The target is a ferrous iron transporter FeoA-like domain-containing protein from Bacillota.

Target sequence: MFGRRSRWRRGWGGGRRAARAGGARTVADLAPAEKAAVLGLAPAAPRDLNKLMALGVLPGAPLTLLQRSPSLVVQVGETVLALDEKIARTILVGPSLEG

Starting nanobody, numbered sequentially rather than by an antibody scheme: QVQLQESGGGLVQAGGSLRLSCAASGSISSIFAFGWYRQAPGKEREFVAGIINGDITIYADSVKGRFTISRDNAKNTVYLQMNSLKPEDTAVYYCAVKQGFGGLIALGEADEYDYWGQGTQVTVSS

All structures and binding effects described here, however plausible, are computed rather than measured.

## Candidate 1

What does Phe32→Ser/Ile58→Phe/Leu104→Tyr/Glu112→Asp do to the starting nanobody, the initial reference?

Prediction: The modelled interface deteriorates. In CDR1, Ser32 loses the phenylalanine's contact with target Ala82. In CDR3, Tyr104 reaches target Asp48 and Ile87 but gives up Leu52, Leu81 and a backbone hydrogen bond to Lys51. Binder positions 58 and 112 keep their partners, so the cost may lie at 32 and 104.

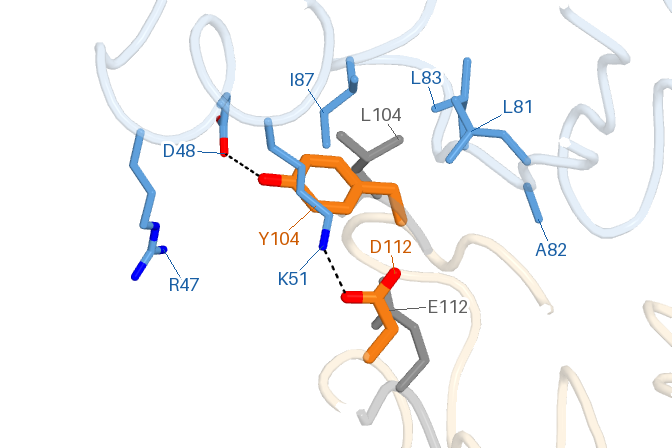
Leu104→Tyr/Glu112→Asp near target Asp48, Lys51 and Ile87, with old side chains gray, new ones orange and target residues blue. Here and below, any dashes link polar atoms that lie close in one sampled model; only those that persist from model to model count as bonds in the text.

## Candidate 2

How does Ile52→Ser/Gly54→Leu in CDR2 fare?

Prediction: It falls far behind in the prediction. In the reference, Ile52 rests against target Val73, while Gly54 has no lasting partner. The mutant cannot be placed on the target with confidence, so losing that hydrophobic contact is only a possible cause.

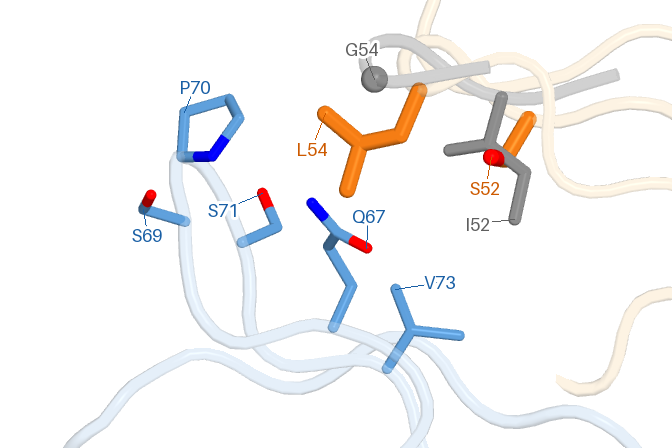
Ile52→Ser/Gly54→Leu with target Gln67, Pro70 and Val73.

## Candidate 3

What follows from Leu104→Ile/Gly108→Arg in CDR3?

Prediction: Predicted affinity increases, and this becomes the reference. Ile104 keeps the leucine's contacts with target Lys51, Leu52 and Leu83, and trades Leu81 for Asp48 and Ile87. Its earlier branching may suit this largely helical patch. Arg108 hydrogen-bonds to the backbone of target Glu78, whereas glycine only grazes Val80. Either mutation could supply the gain.

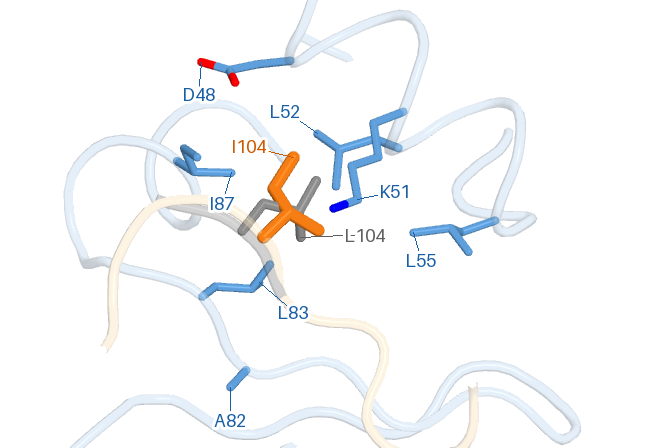
Leu104→Ile among target Asp48, Lys51, Leu52, Leu83 and Ile87.

## Candidate 4

Does Phe32→Leu/Phe101→Leu/Gly102→Ser/Glu112→Asp help or hurt?

Prediction: It is expected to help, and all four mutations join the reference. Leu101 covers target Ser71, Ala82, Leu83 and Asp84 just as phenylalanine does, Ser102 still only brushes Asp84, and Asp112 preserves the salt bridge to Lys51. Binder Ile56 gains target Val73, but position 32 loosens, and Leu107 and Arg108 lose their hydrogen bonds to the target. These contacts do not readily explain the gain.

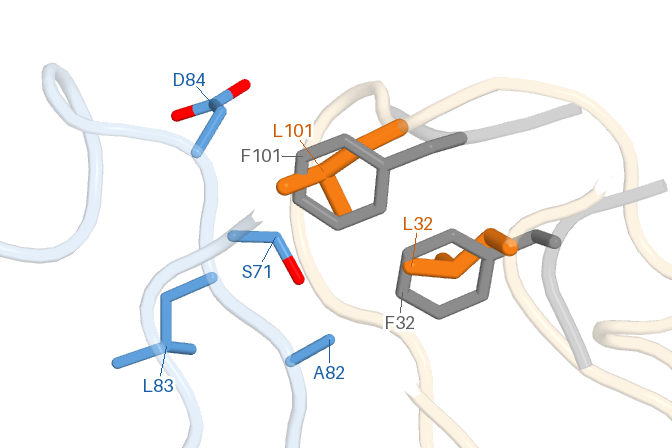
Phe32→Leu/Phe101→Leu beside target Ser71, Ala82, Leu83 and Asp84.

## Candidate 5

What is the effect of Ile104→Phe/Arg108→Pro?

Prediction: The pair is predicted to impair binding severely. Phe104 picks up target Leu81 but loses Leu52 and the backbone hydrogen bond to Lys51, suggesting that a ring fits less well than isoleucine. Pro108, like the arginine, hardly meets the target, though it could constrain the loop.

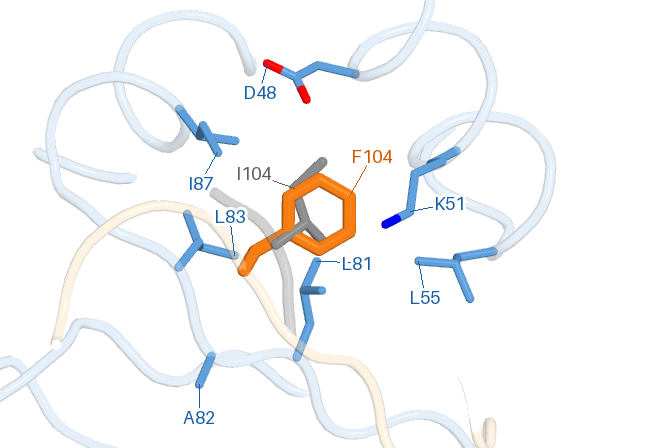
Ile104→Phe with target Lys51, Leu81, Leu83 and Ile87.

## Candidate 6

Where does Leu32→Glu/Asn53→Asp/Ile58→Arg/Gly103→Asp leave the design?

Prediction: Predicted affinity decreases sharply. In the reference, the backbone of Gly103 hydrogen-bonds to target Asp84. Asp103 forfeits that bonding and, despite a salt bridge to target Arg47, sits near the like charge of target Asp48. The other three positions keep their contacts, making 103 the likeliest cause.

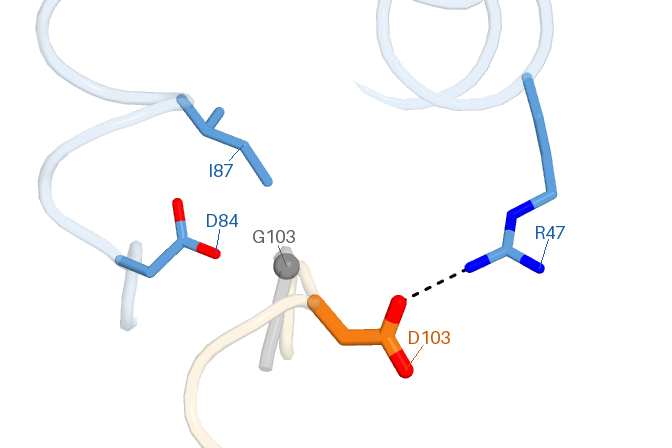
Gly103→Asp near target Arg47, Asp84 and Ile87.

## Candidate 7

How does Ser30→Asn/Gly54→Pro compare with the reference?

Prediction: It comes out ahead in the prediction and becomes the reference. Binder position 30 has no stable contact before or after. Pro54 now lies against target Pro70, while binder Asn53 gives up that contact and a hydrogen bond to target Ser71. Proline may offer nonpolar surface and a stiffer CDR2, though its effect cannot be separated from that of Asn30.

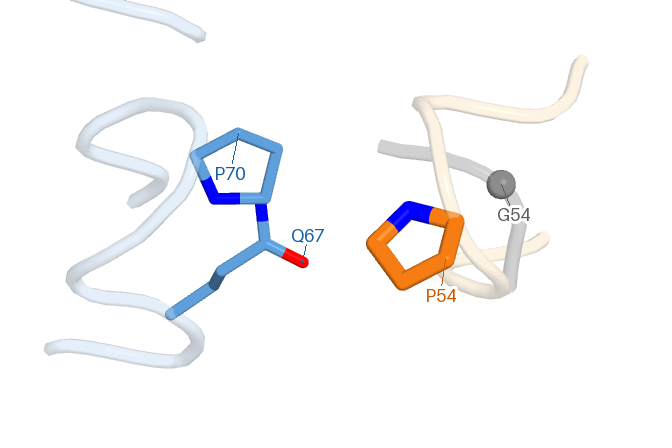
Gly54→Pro beside target Gln67 and Pro70.

## Candidate 8

What happens with Ile56→Phe/Gly103→Asp?

Prediction: The modelled interface deteriorates badly. Phe56 keeps target Leu66 and Val73 but exchanges Gln67 for Val80. Asp103 loses the glycine's hydrogen bonds to target Asp84 and finds no lasting replacement, while binder Leu101 slips off Ala82 and Asp84. An acid so near the target's aspartate may displace this stretch of CDR3.

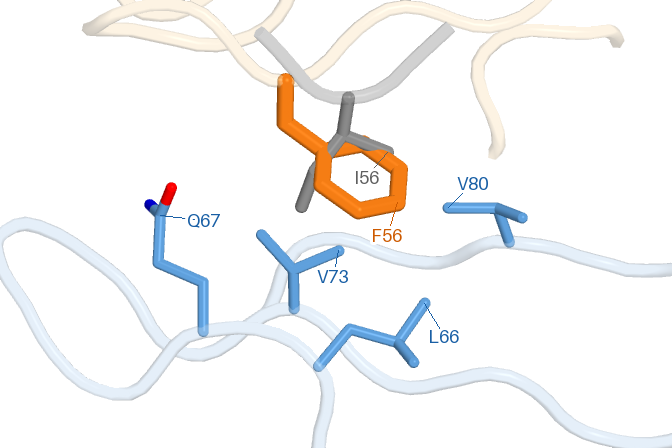
Ile56→Phe with target Leu66, Gln67, Val73 and Val80.

## Candidate 9

Which way does Gly103→Asn/Ala106→Phe move the design?

Prediction: It is expected to hurt greatly. Asn103 retains the backbone bonds to target Asp84, adds a hydrogen bond to Asp48 and touches Ile87. Phe106 extends beyond the alanine's partner, target Leu55, to Thr79 and Leu81. Only binder Leu32's contact with Ala82 disappears, so the contacts leave this large drop unexplained.

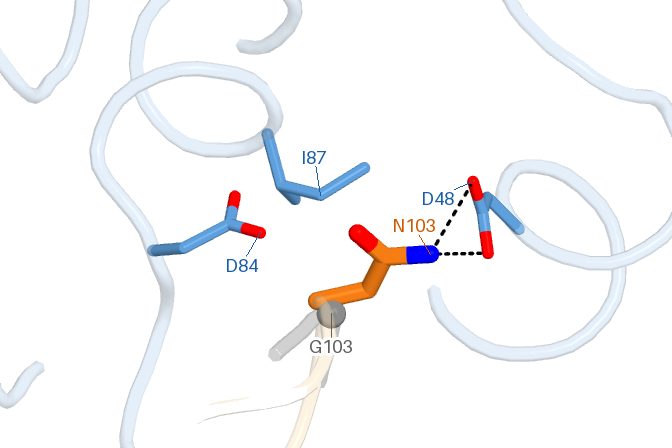
Gly103→Asn near target Asp48, Asp84 and Ile87.

## Candidate 10

What comes of two arginines, Leu101→Arg/Ile104→Arg?

Prediction: Predicted affinity decreases steeply. Arg101 abandons the leucine's contacts with target Ala82, Leu83 and Asp84. Arg104 loses target Asp48, Leu52 and Leu83 and brings a positive charge close to Lys51. Lost hydrophobic packing and charge repulsion probably both contribute.

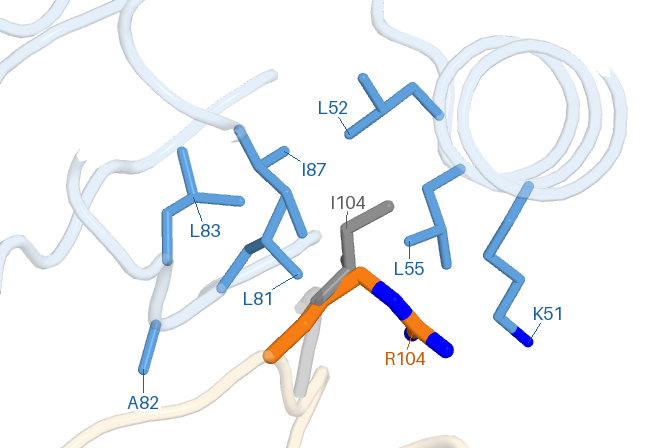
Ile104→Arg among target Lys51, Leu52, Leu83 and Ile87.

## Candidate 11

How does the interface respond to Leu32→His/Asn53→Leu/Ala106→Leu/Asp112→Glu?

Prediction: The modelled interface deteriorates markedly. His32 only skims target Ala82, and Leu106 only skims Leu55, where the previous residues sit snugly. Leu53 keeps the backbone hydrogen bond to target Gln67, and Glu112 the salt bridge to Lys51. Looser packing, including binder Ile56's loss of Val73, may be responsible.

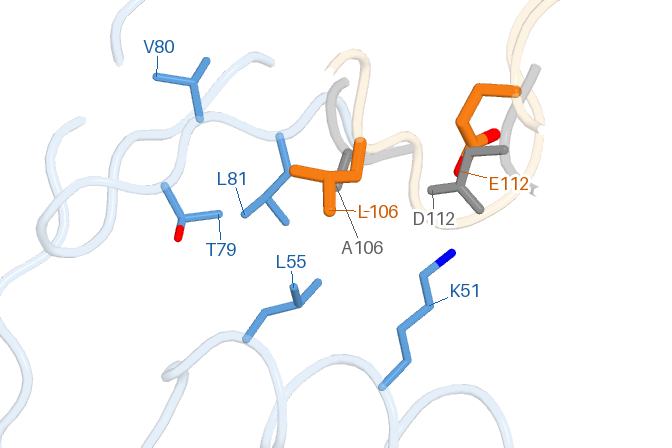
Ala106→Leu/Asp112→Glu with target Lys51, Leu55, Thr79 and Val80.

## Candidate 12

What does Pro54→Tyr/Ile56→Leu bring to CDR2?

Prediction: It is predicted to impair binding. Tyr54 still meets target Pro70, and Leu56 still meets Leu66, Gln67 and Val73. Binder Asn53 rearranges its hydrogen bonds and Leu32 loses target Ala82, but no clear cause emerges from the contacts.

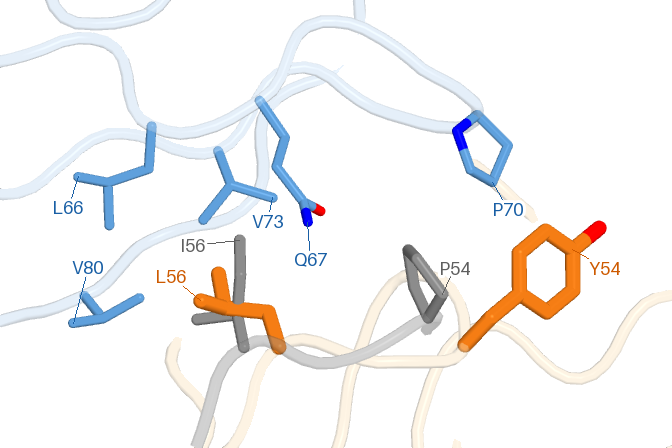
Pro54→Tyr/Ile56→Leu beside target Leu66, Gln67, Pro70 and Val73.

## Candidate 13

Is Leu101→His/Asp112→Trp a gain or a loss?

Prediction: This candidate comes out far behind in the prediction. His101 keeps only a faint touch on target Asp84, losing Ala82 and Leu83. Trp112 lies against target Lys51 but has no charge to replace the aspartate's salt bridge, and binder Ile104 loses its hydrogen bond to that lysine. Both mutations plausibly carry a cost.

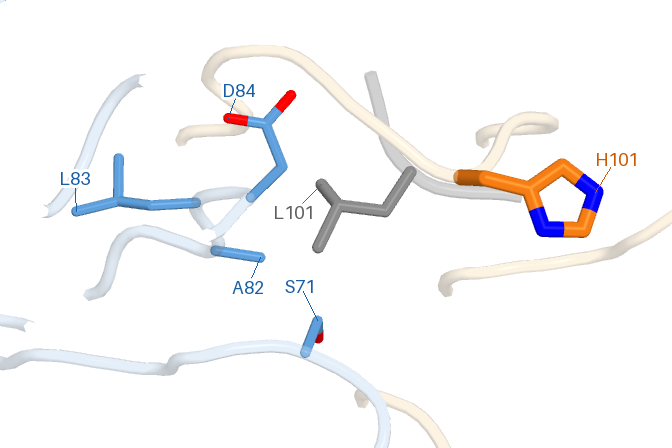
Leu101→His near target Ser71, Ala82, Leu83 and Asp84.

## Candidate 14

What results from Asn53→Gly/Ile104→Phe?

Prediction: Predicted affinity decreases greatly. Gly53 loses the backbone hydrogen bond to target Gln67, and neighbouring Pro54 leaves target Pro70, perhaps because glycine loosens CDR2. Phe104 keeps all of the isoleucine's packing partners and adds target Leu55, yet again lacks the backbone hydrogen bond to Lys51.

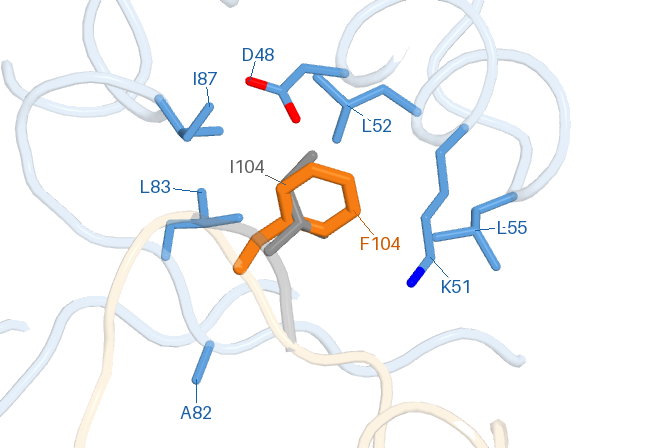
Ile104→Phe among target Lys51, Leu52, Leu55 and Leu83.

## Candidate 15

How does Ile52→Gln/Ile56→Val/Gly103→Glu/Glu109→Pro turn out?

Prediction: It is expected to hurt severely. No reliable bound arrangement emerges, so the new contacts are unknown. The mutations alter two isoleucines that cover target Val73 and the glycine bonded to target Asp84, and add a proline to CDR3. Any of these could matter.

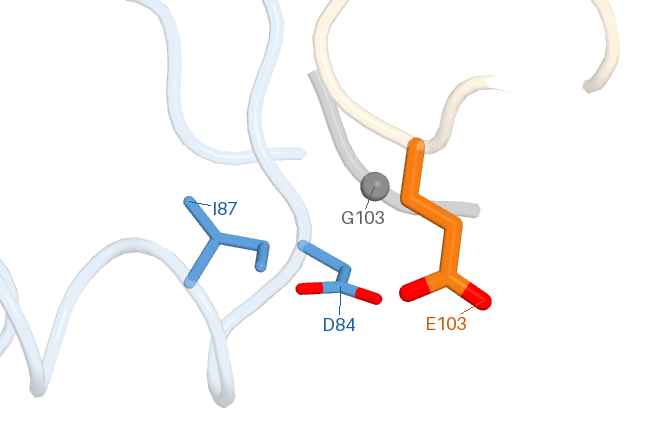
Gly103→Glu with target Asp84 and Ile87.

## Candidate 16

What changes with Leu32→Ser/Ile56→Val/Arg108→Ile/Asp112→Gly?

Prediction: The set is predicted to impair binding strongly. Ser32 loses target Ala82, the shorter Val56 loses Leu66 and Val73, and Ile108 loses a marginal contact with Glu78. Gly112 cannot form the salt bridge to target Lys51, and binder Leu101 leaves its three partners. The losses probably add up.

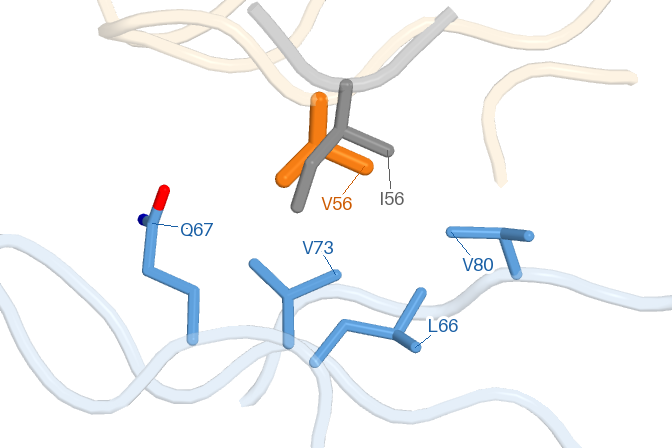
Ile56→Val beside target Leu66, Gln67 and Val73.

## Candidate 17

Where does Ile56→Val/Ile58→Val/Ser102→Arg/Gly103→Asn stand against the reference?

Prediction: It comes out behind in the prediction. Val56 no longer reaches target Leu66, while Val58 keeps Val80 and Arg102 stays at the fringe of Asp84. Asn103 preserves the backbone bonds to target Asp84 and adds Ile87. Reduced packing at 56, or a backbone shape at 103 that suits glycine better, could account for the decline.

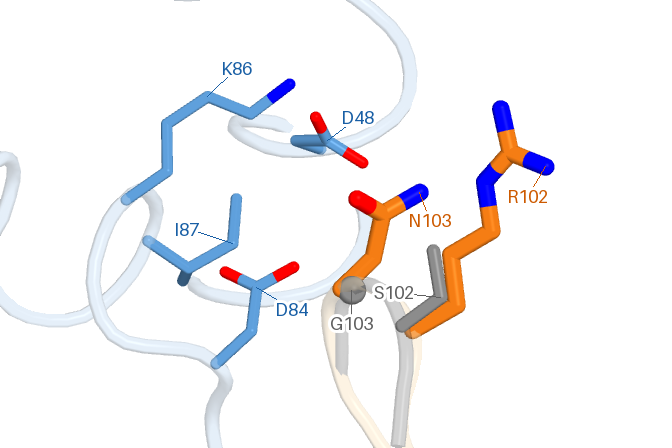
Ser102→Arg/Gly103→Asn near target Asp48, Asp84, Lys86 and Ile87.

## Candidate 18

What does Leu32→Ile/Leu101→Lys do?

Prediction: Predicted affinity decreases. Ile32 only grazes target Ala82, against which leucine packs. Lys101 loses target Ala82 and Leu83 and scarcely reaches Asp84. As with arginine and histidine, a polar side chain seems ill suited to this nonpolar stretch of strand.

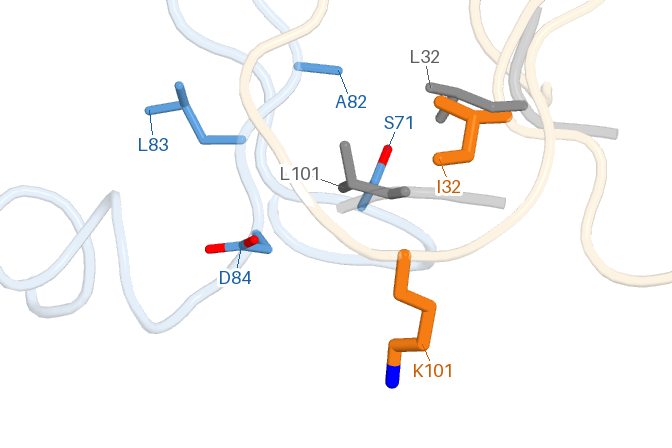
Leu32→Ile/Leu101→Lys with target Ser71, Ala82, Leu83 and Asp84.

## The resulting design

The best design is candidate 7, which carries Ser30→Asn/Phe32→Leu/Gly54→Pro/Phe101→Leu/Gly102→Ser/Leu104→Ile/Gly108→Arg/Glu112→Asp. It comes out far ahead of the starting nanobody in the prediction, and its interface is modelled with confidence.

Final sequence: QVQLQESGGGLVQAGGSLRLSCAASGSISNILAFGWYRQAPGKEREFVAGIINPDITIYADSVKGRFTISRDNAKNTVYLQMNSLKPEDTAVYYCAVKQGLSGIIALREADDYDYWGQGTQVTVSS

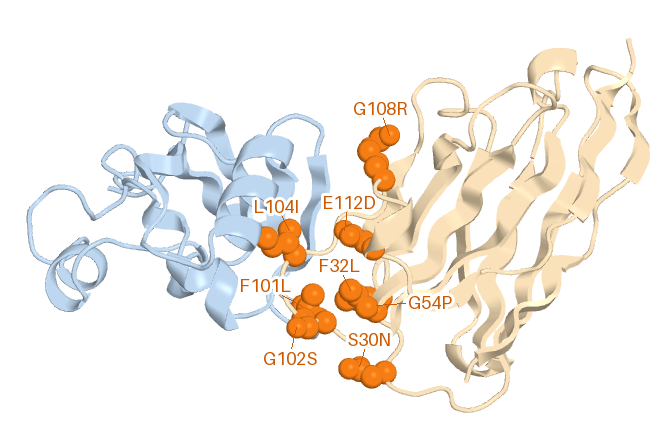
The whole final complex, with the target pale blue, the binder pale orange and side chains that differ from the start as orange spheres.

## What this target wants

Every candidate combines mutations, so preferences at single positions are inferences. In CDR3, the predictions favor leucine at 101 against target Ala82, Leu83 and Asp84, and isoleucine at 104 among Leu52, Leu83 and Ile87. They also favor a small alanine at 106 beside target Leu55, and an acid at 112 to pair with Lys51. Backbone hydrogen bonds from binder Gly103 to target Asp84, Ile104 to Lys51 and Ile105 to Ala82 appear to anchor the loop.

Elsewhere, the predictions favor nonpolar packing: binder Leu32 on target Ala82, Pro54 on Pro70, and isoleucines at 52, 56 and 58 over Leu66, Val73 and Val80. Binder Asn53 adds a backbone hydrogen bond to target Gln67.

They disfavor replacing the binder's Gly103, especially with an acid, as well as rings or arginine at 104, polar or basic residues at 101, bulk at 106 and loss of the charge at 112. Extra contacts alone do not ensure higher predicted affinity, and close-fitting aliphatic side chains that leave the CDR3 anchors intact tend to fare best.